Side-chain swaps in a minibinder against alanine transaminase

The target was alanine transaminase from Protostomia, possibly a single domain of it: MHEKTAILDSLKDRARAVYEAYNSIDGIECNPVQGSMYAFPRIEMPQKAIDKAKSLNQEADFFYAMELLENSGICVVPGSGFGQKPGTYHFRTTILPQGDVLHDMLERFNKFHNKFMKEYS

The starting minibinder had 66 residues: QRPLSRRERLRQFIRDAGTRARRYRQIERDLAREGASPARRRRVLRAVARARRAFLDEGLRRFYAQ

Co-folded model of the target and the binder:
Amino acid sequence: MHEKTAILDSLKDRARAVYEAYNSIDGIECNPVQGSMYAFPRIEMPQKAIDKAKSLNQEADFFYAMELLENSGICVVPGSGFGQKPGTYHFRTTILPQGDVLHDMLERFNKFHNKFMKEYS
Amino acid sequence: QRPLSRRERLRQFIRDAGTRARRYRQIERDLAREGASPARRRRVLRAVARARRAFLDEGLRRFYAQ
Repeated sequence: MHEKTAILDSLKDRARAVYEAYNSIDGIECNPVQGSMYAFPRIEMPQKAIDKAKSLNQEADFFYAMELLENSGICVVPGSGFGQKPGTYHFRTTILPQGDVLHDMLERFNKFHNKFMKEYS
Repeated sequence: QRPLSRRERLRQFIRDAGTRARRYRQIERDLAREGASPARRRRVLRAVARARRAFLDEGLRRFYAQ
């Protein structure tokens, strides 16, 4: 019981940390992570990034996900095909990283996202 | 021929995710073009979406597992 409860508390803590971290980033909105090991943050995608992706025959969320991987080593899944409304962009990510790994991942994400927004805004 | 590096495997995973999203959209368009019944559309798209979600969620889990 105690070990199971401690594990569940850790997951709740990570879900909250992920939720708060993403919502603190300009151009990112994230609903609470409820009963899931995955978050689905929404990106305020700049029009210049949409246009760039189109020139590459790519969806903008795919373009974002690939740029994120190449510039930060973070792997997320583009939101396309997860029931997102037309004109909105998301990515699907996990909250499984723990402790320093999670903190480092969120810090690298924040740095990437701010640079991305500056380049394409 | 050498094995793919971790980064190369992650690129391929994201490309596969993109391919699966395009395939889902194509199936959706094909069903609409056929005039498929609401029940058939729901059945087919639900199965495709379920398989896609399972594949993508498992991939994310594996790349971030210790």

All structures and changes in binding were predicted computationally, and none was measured in the laboratory.

The first mutant of the binder, R11T+Y64M+Q66W, was predicted to bind far worse than the starting sequence, which remained the working design. In helix 1, Arg11 had formed a salt bridge with target Glu70. In the tail, Tyr64 had hydrogen-bonded to the backbone of target Cys75 and lain against target Thr94, Pro97 and Met105, whereas binder Gln66 had no stable partner. The mutant could not be placed reliably, so its contacts were unknown.

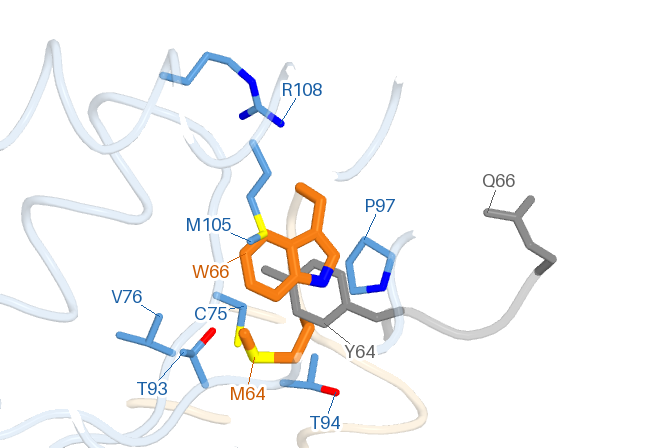
Y64M+Q66W overlaid on the earlier pose near target Cys75, Pro97, Met105 and Arg108, with old side chains gray, new ones orange and target residues blue. In every panel, a dashed line is a polar contact in that particular model; the text counts only contacts that most of the models share.

R7W+R25S+D57Y was predicted to weaken binding greatly and gave no dependable pose. Binder Arg7 in helix 1 and Asp57 in helix 2 had paired with target Glu70 and Arg92, respectively, while binder Arg25 made no lasting contact. Neutral aromatic rings cannot replace those salt bridges, which may explain the loss.

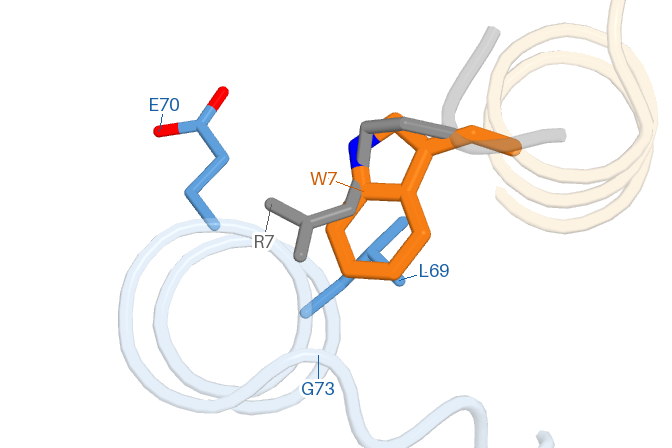
R7W beside target Leu69, Glu70 and Gly73.

With R11K+I14T+Q66M, the modelled interaction became much weaker and its geometry uncertain. Ile14 of helix 1 had occupied a hydrophobic patch including target Phe62, Met66, Leu69 and Pro78. Because lysine preserved the charge at position 11, the smaller, polar threonine was the likelier cause, although it was not tested alone.

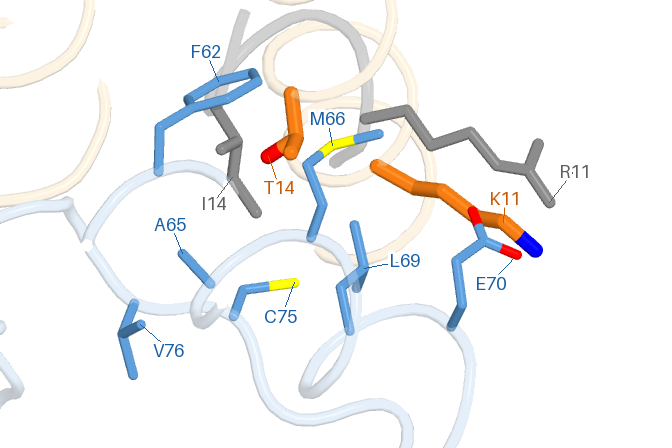
R11K+I14T near target Phe62, Met66, Leu69 and Glu70.

R7S+R25Q+D57S was predicted to be severely damaging, and no clear pose emerged. The salt bridges to target Glu70 and Arg92 were again removed. Small replacements fared as poorly as bulky ones, suggesting that lost pairing mattered more than crowding.

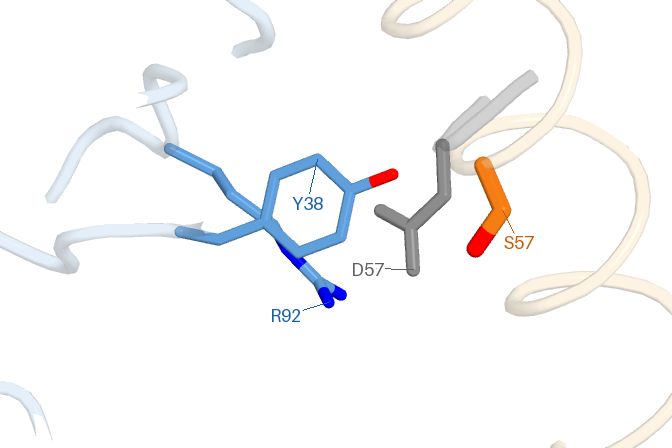
D57S beside target Tyr38 and Arg92.

The mutant I14V+L60I+Y64L was predicted to bind worse. The shorter Val14 no longer reached target Ala65, Leu69 or Cys75. In helix 2, Leu60 had touched target Tyr38, Cys75, Val76, Val77 and Arg92, but Ile60 kept only Tyr38. Binder Leu64 still touched target Cys75 but lacked the hydrogen bond. All three side chains were hydrophobic, so size and shape apparently mattered too.

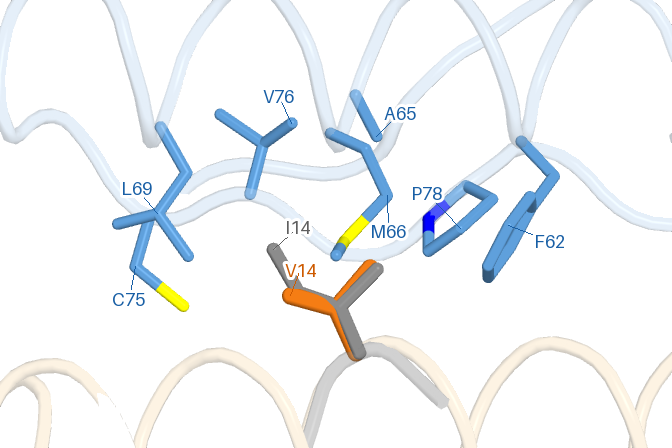
I14V among target Phe62, Ala65, Met66, Leu69 and Pro78.

For L56R+Y64A, predicted binding weakened sharply, and the binder had no reliable placement. Leu56 of helix 2 had rested on target Val77 and Phe82, a nonpolar surface probably ill suited to arginine. Alanine also removed the tail's aromatic ring, and the two effects could not be separated.

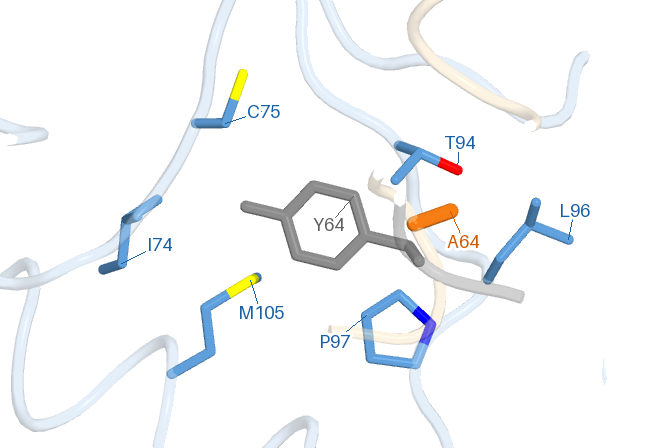
Y64A overlaid on the earlier pose near target Cys75, Thr94, Pro97 and Met105.

R15Y+A17G made the modelled interaction far weaker, leaving the pose unresolved. In helix 1, Arg15 had leaned on target Phe62, and Ala17 had only grazed target Val77 and Pro78. These modest contacts did not explain so large a change, though glycine may have destabilized the helix.

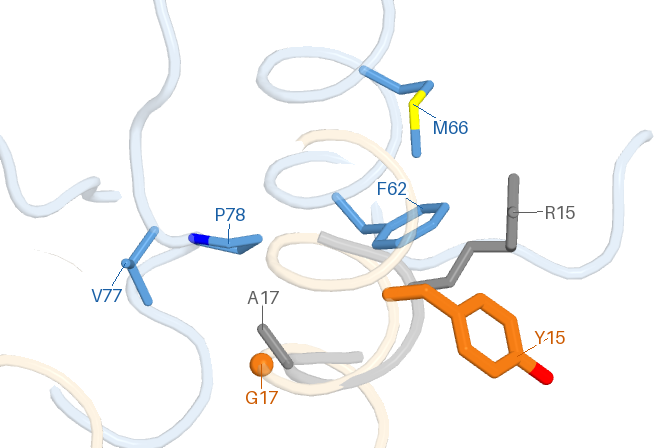
R15Y+A17G near target Phe62, Met66, Val77 and Pro78.

R7T+Y64M was predicted to bind much worse and could not be positioned with confidence. Threonine probably could not reproduce the reach of binder Arg7 to target Glu70 and the backbone of target Leu69. Methionine lacked the flat ring with which binder Tyr64 had covered its patch.

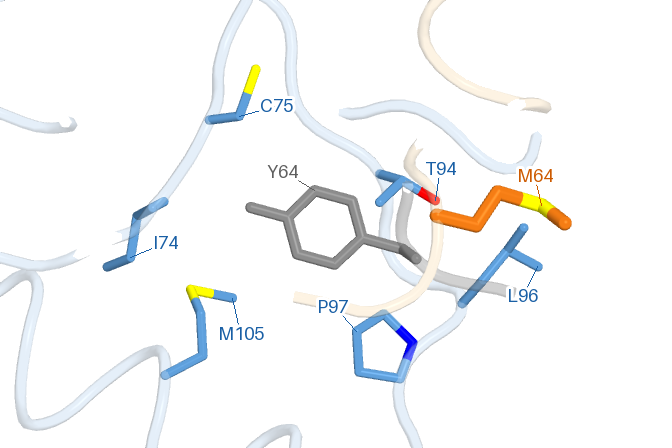
Y64M beside target Cys75, Thr94, Pro97 and Met105.

The pair F13V+Y64L was predicted to be highly damaging, with no trustworthy pose. Phe13 of helix 1 had lain across target Cys75 and Val77. Both swaps replaced rings with smaller side chains, plausibly loosening the packing around that cysteine.

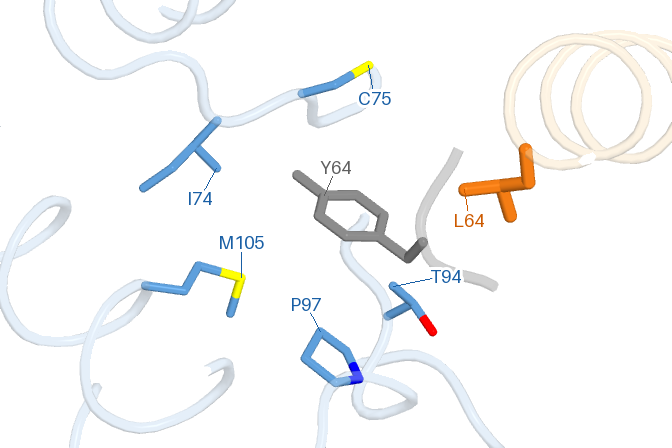
Y64L overlaid on the earlier pose near target Cys75, Thr94, Pro97 and Met105.

F13V+I14W+R25T was predicted to weaken binding drastically, and its contacts could not be established. Valine may have left a gap over target Val77, while tryptophan may have overfilled the site of binder Ile14. Binder Arg25 had no persistent contact to lose.

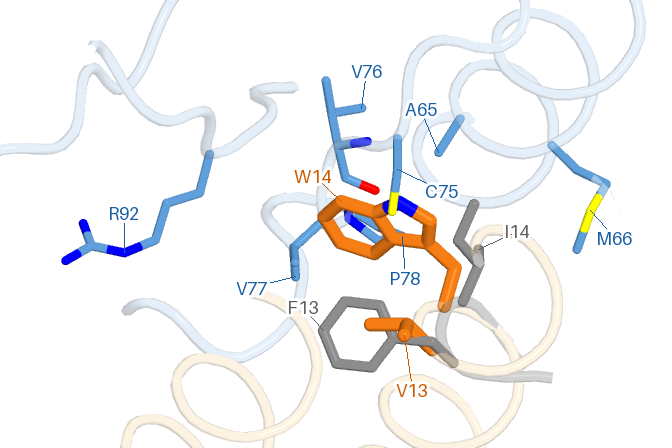
F13V+I14W overlaid on the earlier pose near target Met66, Cys75, Val77 and Pro78.

With D57E+Y64A, the modelled interaction got weaker. Binder Glu57 kept its negative charge yet lost the salt bridge to target Arg92 and only brushed target Tyr38, suggesting that the longer side chain fitted poorly. Binder Ala64 retained none of the tyrosine's contacts, so either swap could have been responsible.

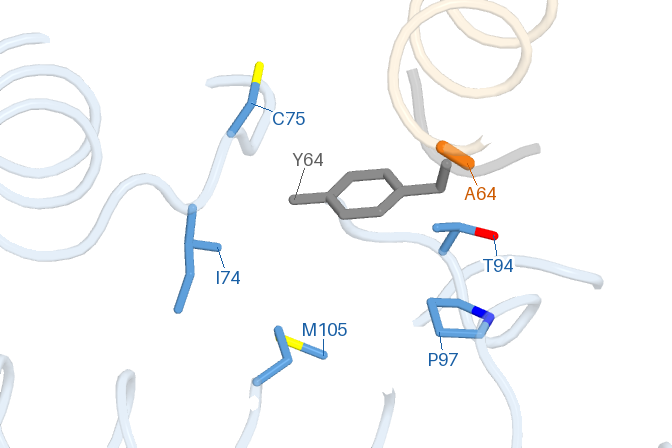
Y64A beside target Cys75, Thr94, Pro97 and Met105.

L10Q+Q66D was predicted to strengthen binding, and both swaps entered the working design. In helix 1, Gln10 lay against target Leu69 and Cys75 as leucine had. The previously unattached last residue, now Asp66, made a backbone-to-backbone hydrogen bond with target Gly73 and a backbone hydrogen bond with target Arg108. Binder Asp57 gained a hydrogen bond to target Tyr38, and the backbone of binder Tyr64 paired with that of target Cys75. Anchoring of the tail was a plausible explanation, but neither swap was isolated.

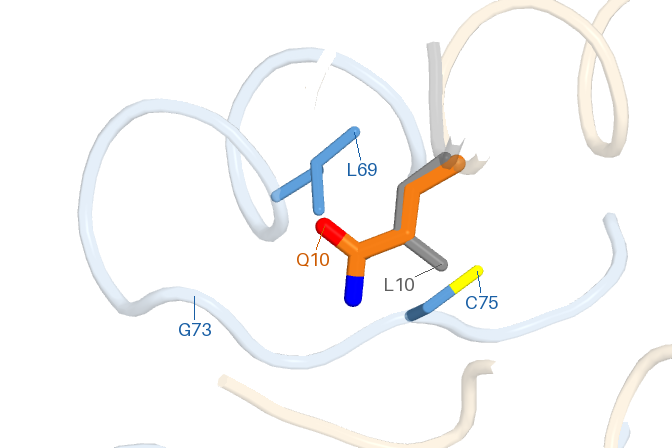
L10Q beside target Leu69, Gly73 and Cys75.

R15E+D57S+L60S was predicted to bind far worse than this new working design. Binder Glu15 still touched target Phe62, but Ser57 lost its hold on target Tyr38. Binder Ser60 hydrogen-bonded to target Tyr38 and Arg92 while giving up leucine's contact with target Val77, and the tail lost its backbone pairing with target Cys75. The new polar contacts apparently did not compensate.

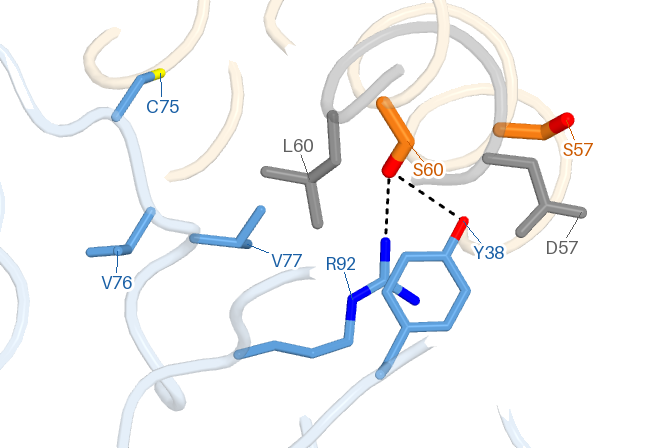
D57S+L60S near target Tyr38, Val77 and Arg92.

R53E+Y64A+A65I was predicted to be advantageous and was carried forward as the working design. In helix 2, Arg53 had lacked a stable partner, whereas Glu53 formed a salt bridge with target Arg92. Binder Ala64 lost the ring's packing but kept the backbone bond to target Cys75. Binder Ile65 touched target Met105, as alanine had, and also reached target Arg108, while binder Phe63 settled against target Cys75. Y64A had appeared in two poorer mutants, so its partner swaps or the already anchored tail may have offset the missing ring here.

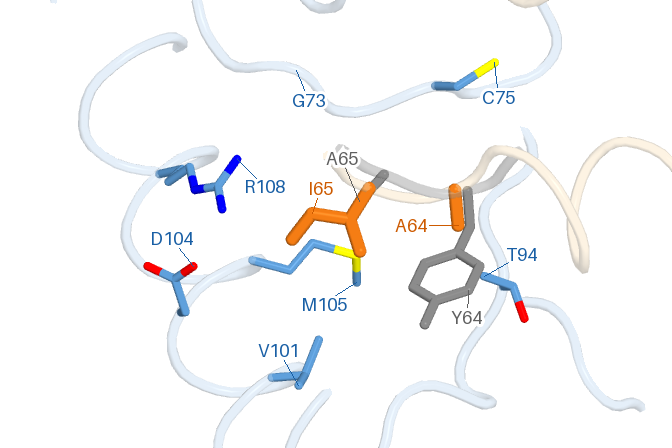
Y64A+A65I near target Cys75, Met105 and Arg108.

With R25E+D57E, the modelled interaction became much weaker and the binder adopted a different pose. Arg25 of helix 1 had only skimmed target Ser80 and Gly81, but Glu25 paired with target Arg92 and touched target Phe82. Binder Glu57 lost contact with target Tyr38. The new acid at position 25 may have drawn the binder into a poorer arrangement.

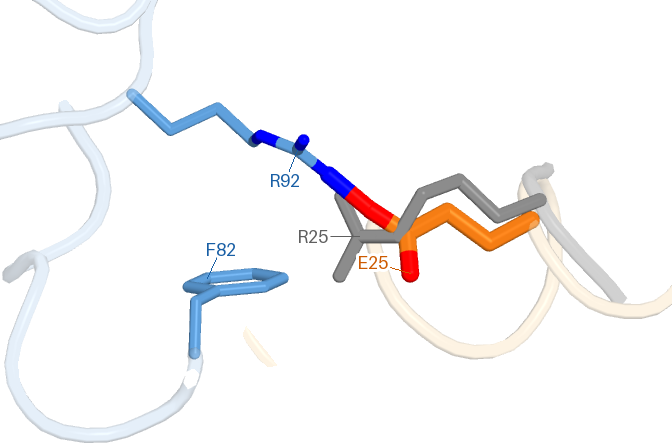
R25E near target Phe82 and Arg92, with the old binder overlaid on the new pose.

R50E+L56R+D57E was predicted to weaken binding. Binder position 50 made no stable contact before or after. Arg56 of the binder lost target Val77 and brought a positive charge close to target Arg92, probably causing repulsion. Binder Glu57 touched target Tyr38 without hydrogen-bonding to it, and binder Arg52 lost its bond to the backbone of target Gly81.

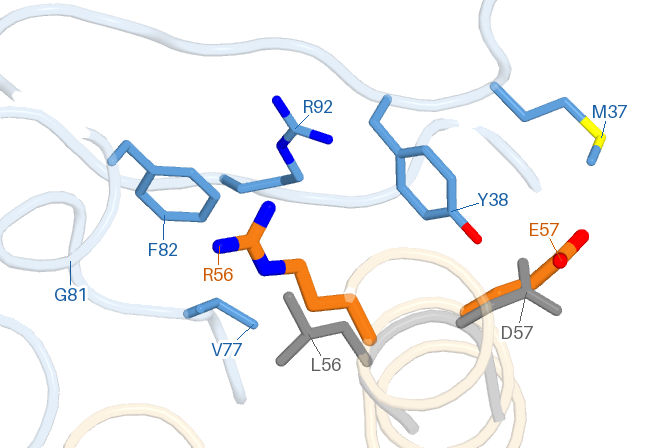
L56R+D57E near target Tyr38, Val77, Phe82 and Arg92.

R25E+L56R+D57E was predicted to bind far worse, in an altered pose. Binder Glu25 again paired with target Arg92, Arg56 was displaced to the fringe of target Pro97 and Val101, and binder Glu57 had no stable partner. The preceding mutant shared two of these swaps and kept its pose, which implicated R25E in the rearrangement.

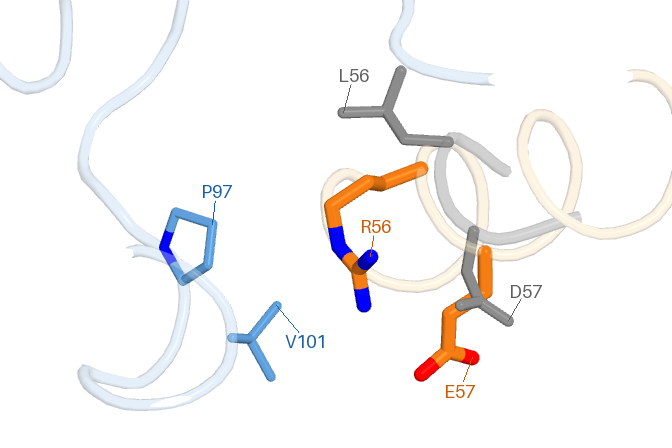
L56R+D57E with target Pro97 and Val101, the old binder overlaid on the new pose.

The best design overall carried L10Q+R53E+Y64A+A65I+Q66D and was predicted to bind far better than the start, with a confidently modelled interface. Its sequence was: QRPLSRRERQRQFIRDAGTRARRYRQIERDLAREGASPARRRRVLRAVARAREAFLDEGLRRFAID

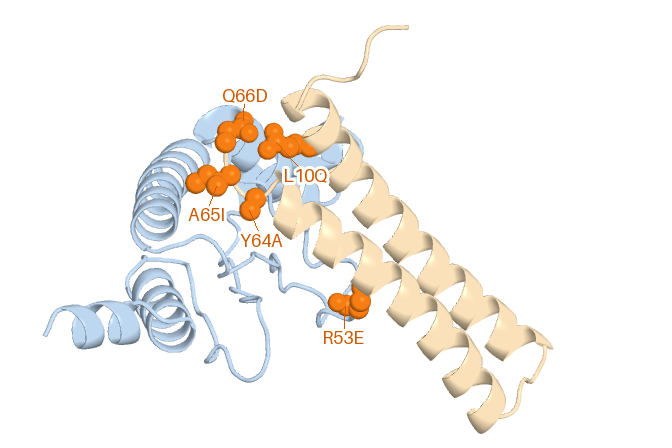
The final complex, with the target pale blue, the binder pale orange and side chains that differ from the start as orange spheres.

The predictions favored a closely fitted hydrophobic core, although every mutant combined swaps and individual preferences remain inferences. On the binder, this meant isoleucine at 14 against target Phe62, Met66 and Leu69, an aromatic ring at 13 over target Cys75 and Val77, and leucines at 56 and 60 along target Val77, Phe82 and Tyr38. Around that core, they favored binder arginines at 7 and 11 facing target Glu70, glutamate at 53 facing target Arg92, and the short aspartate at 57 bonding to target Tyr38. The tail did best with backbone bonds from positions 64 and 66 to target Cys75 and Gly73 and a larger hydrophobic residue at 65, a setting in which tyrosine at 64 was dispensable. The predictions disfavored resizing the core side chains or making them polar, removing Arg7, replacing Asp57, placing positive charge near target Arg92, and adding an acid at binder position 25 that could engage that arginine from another pose.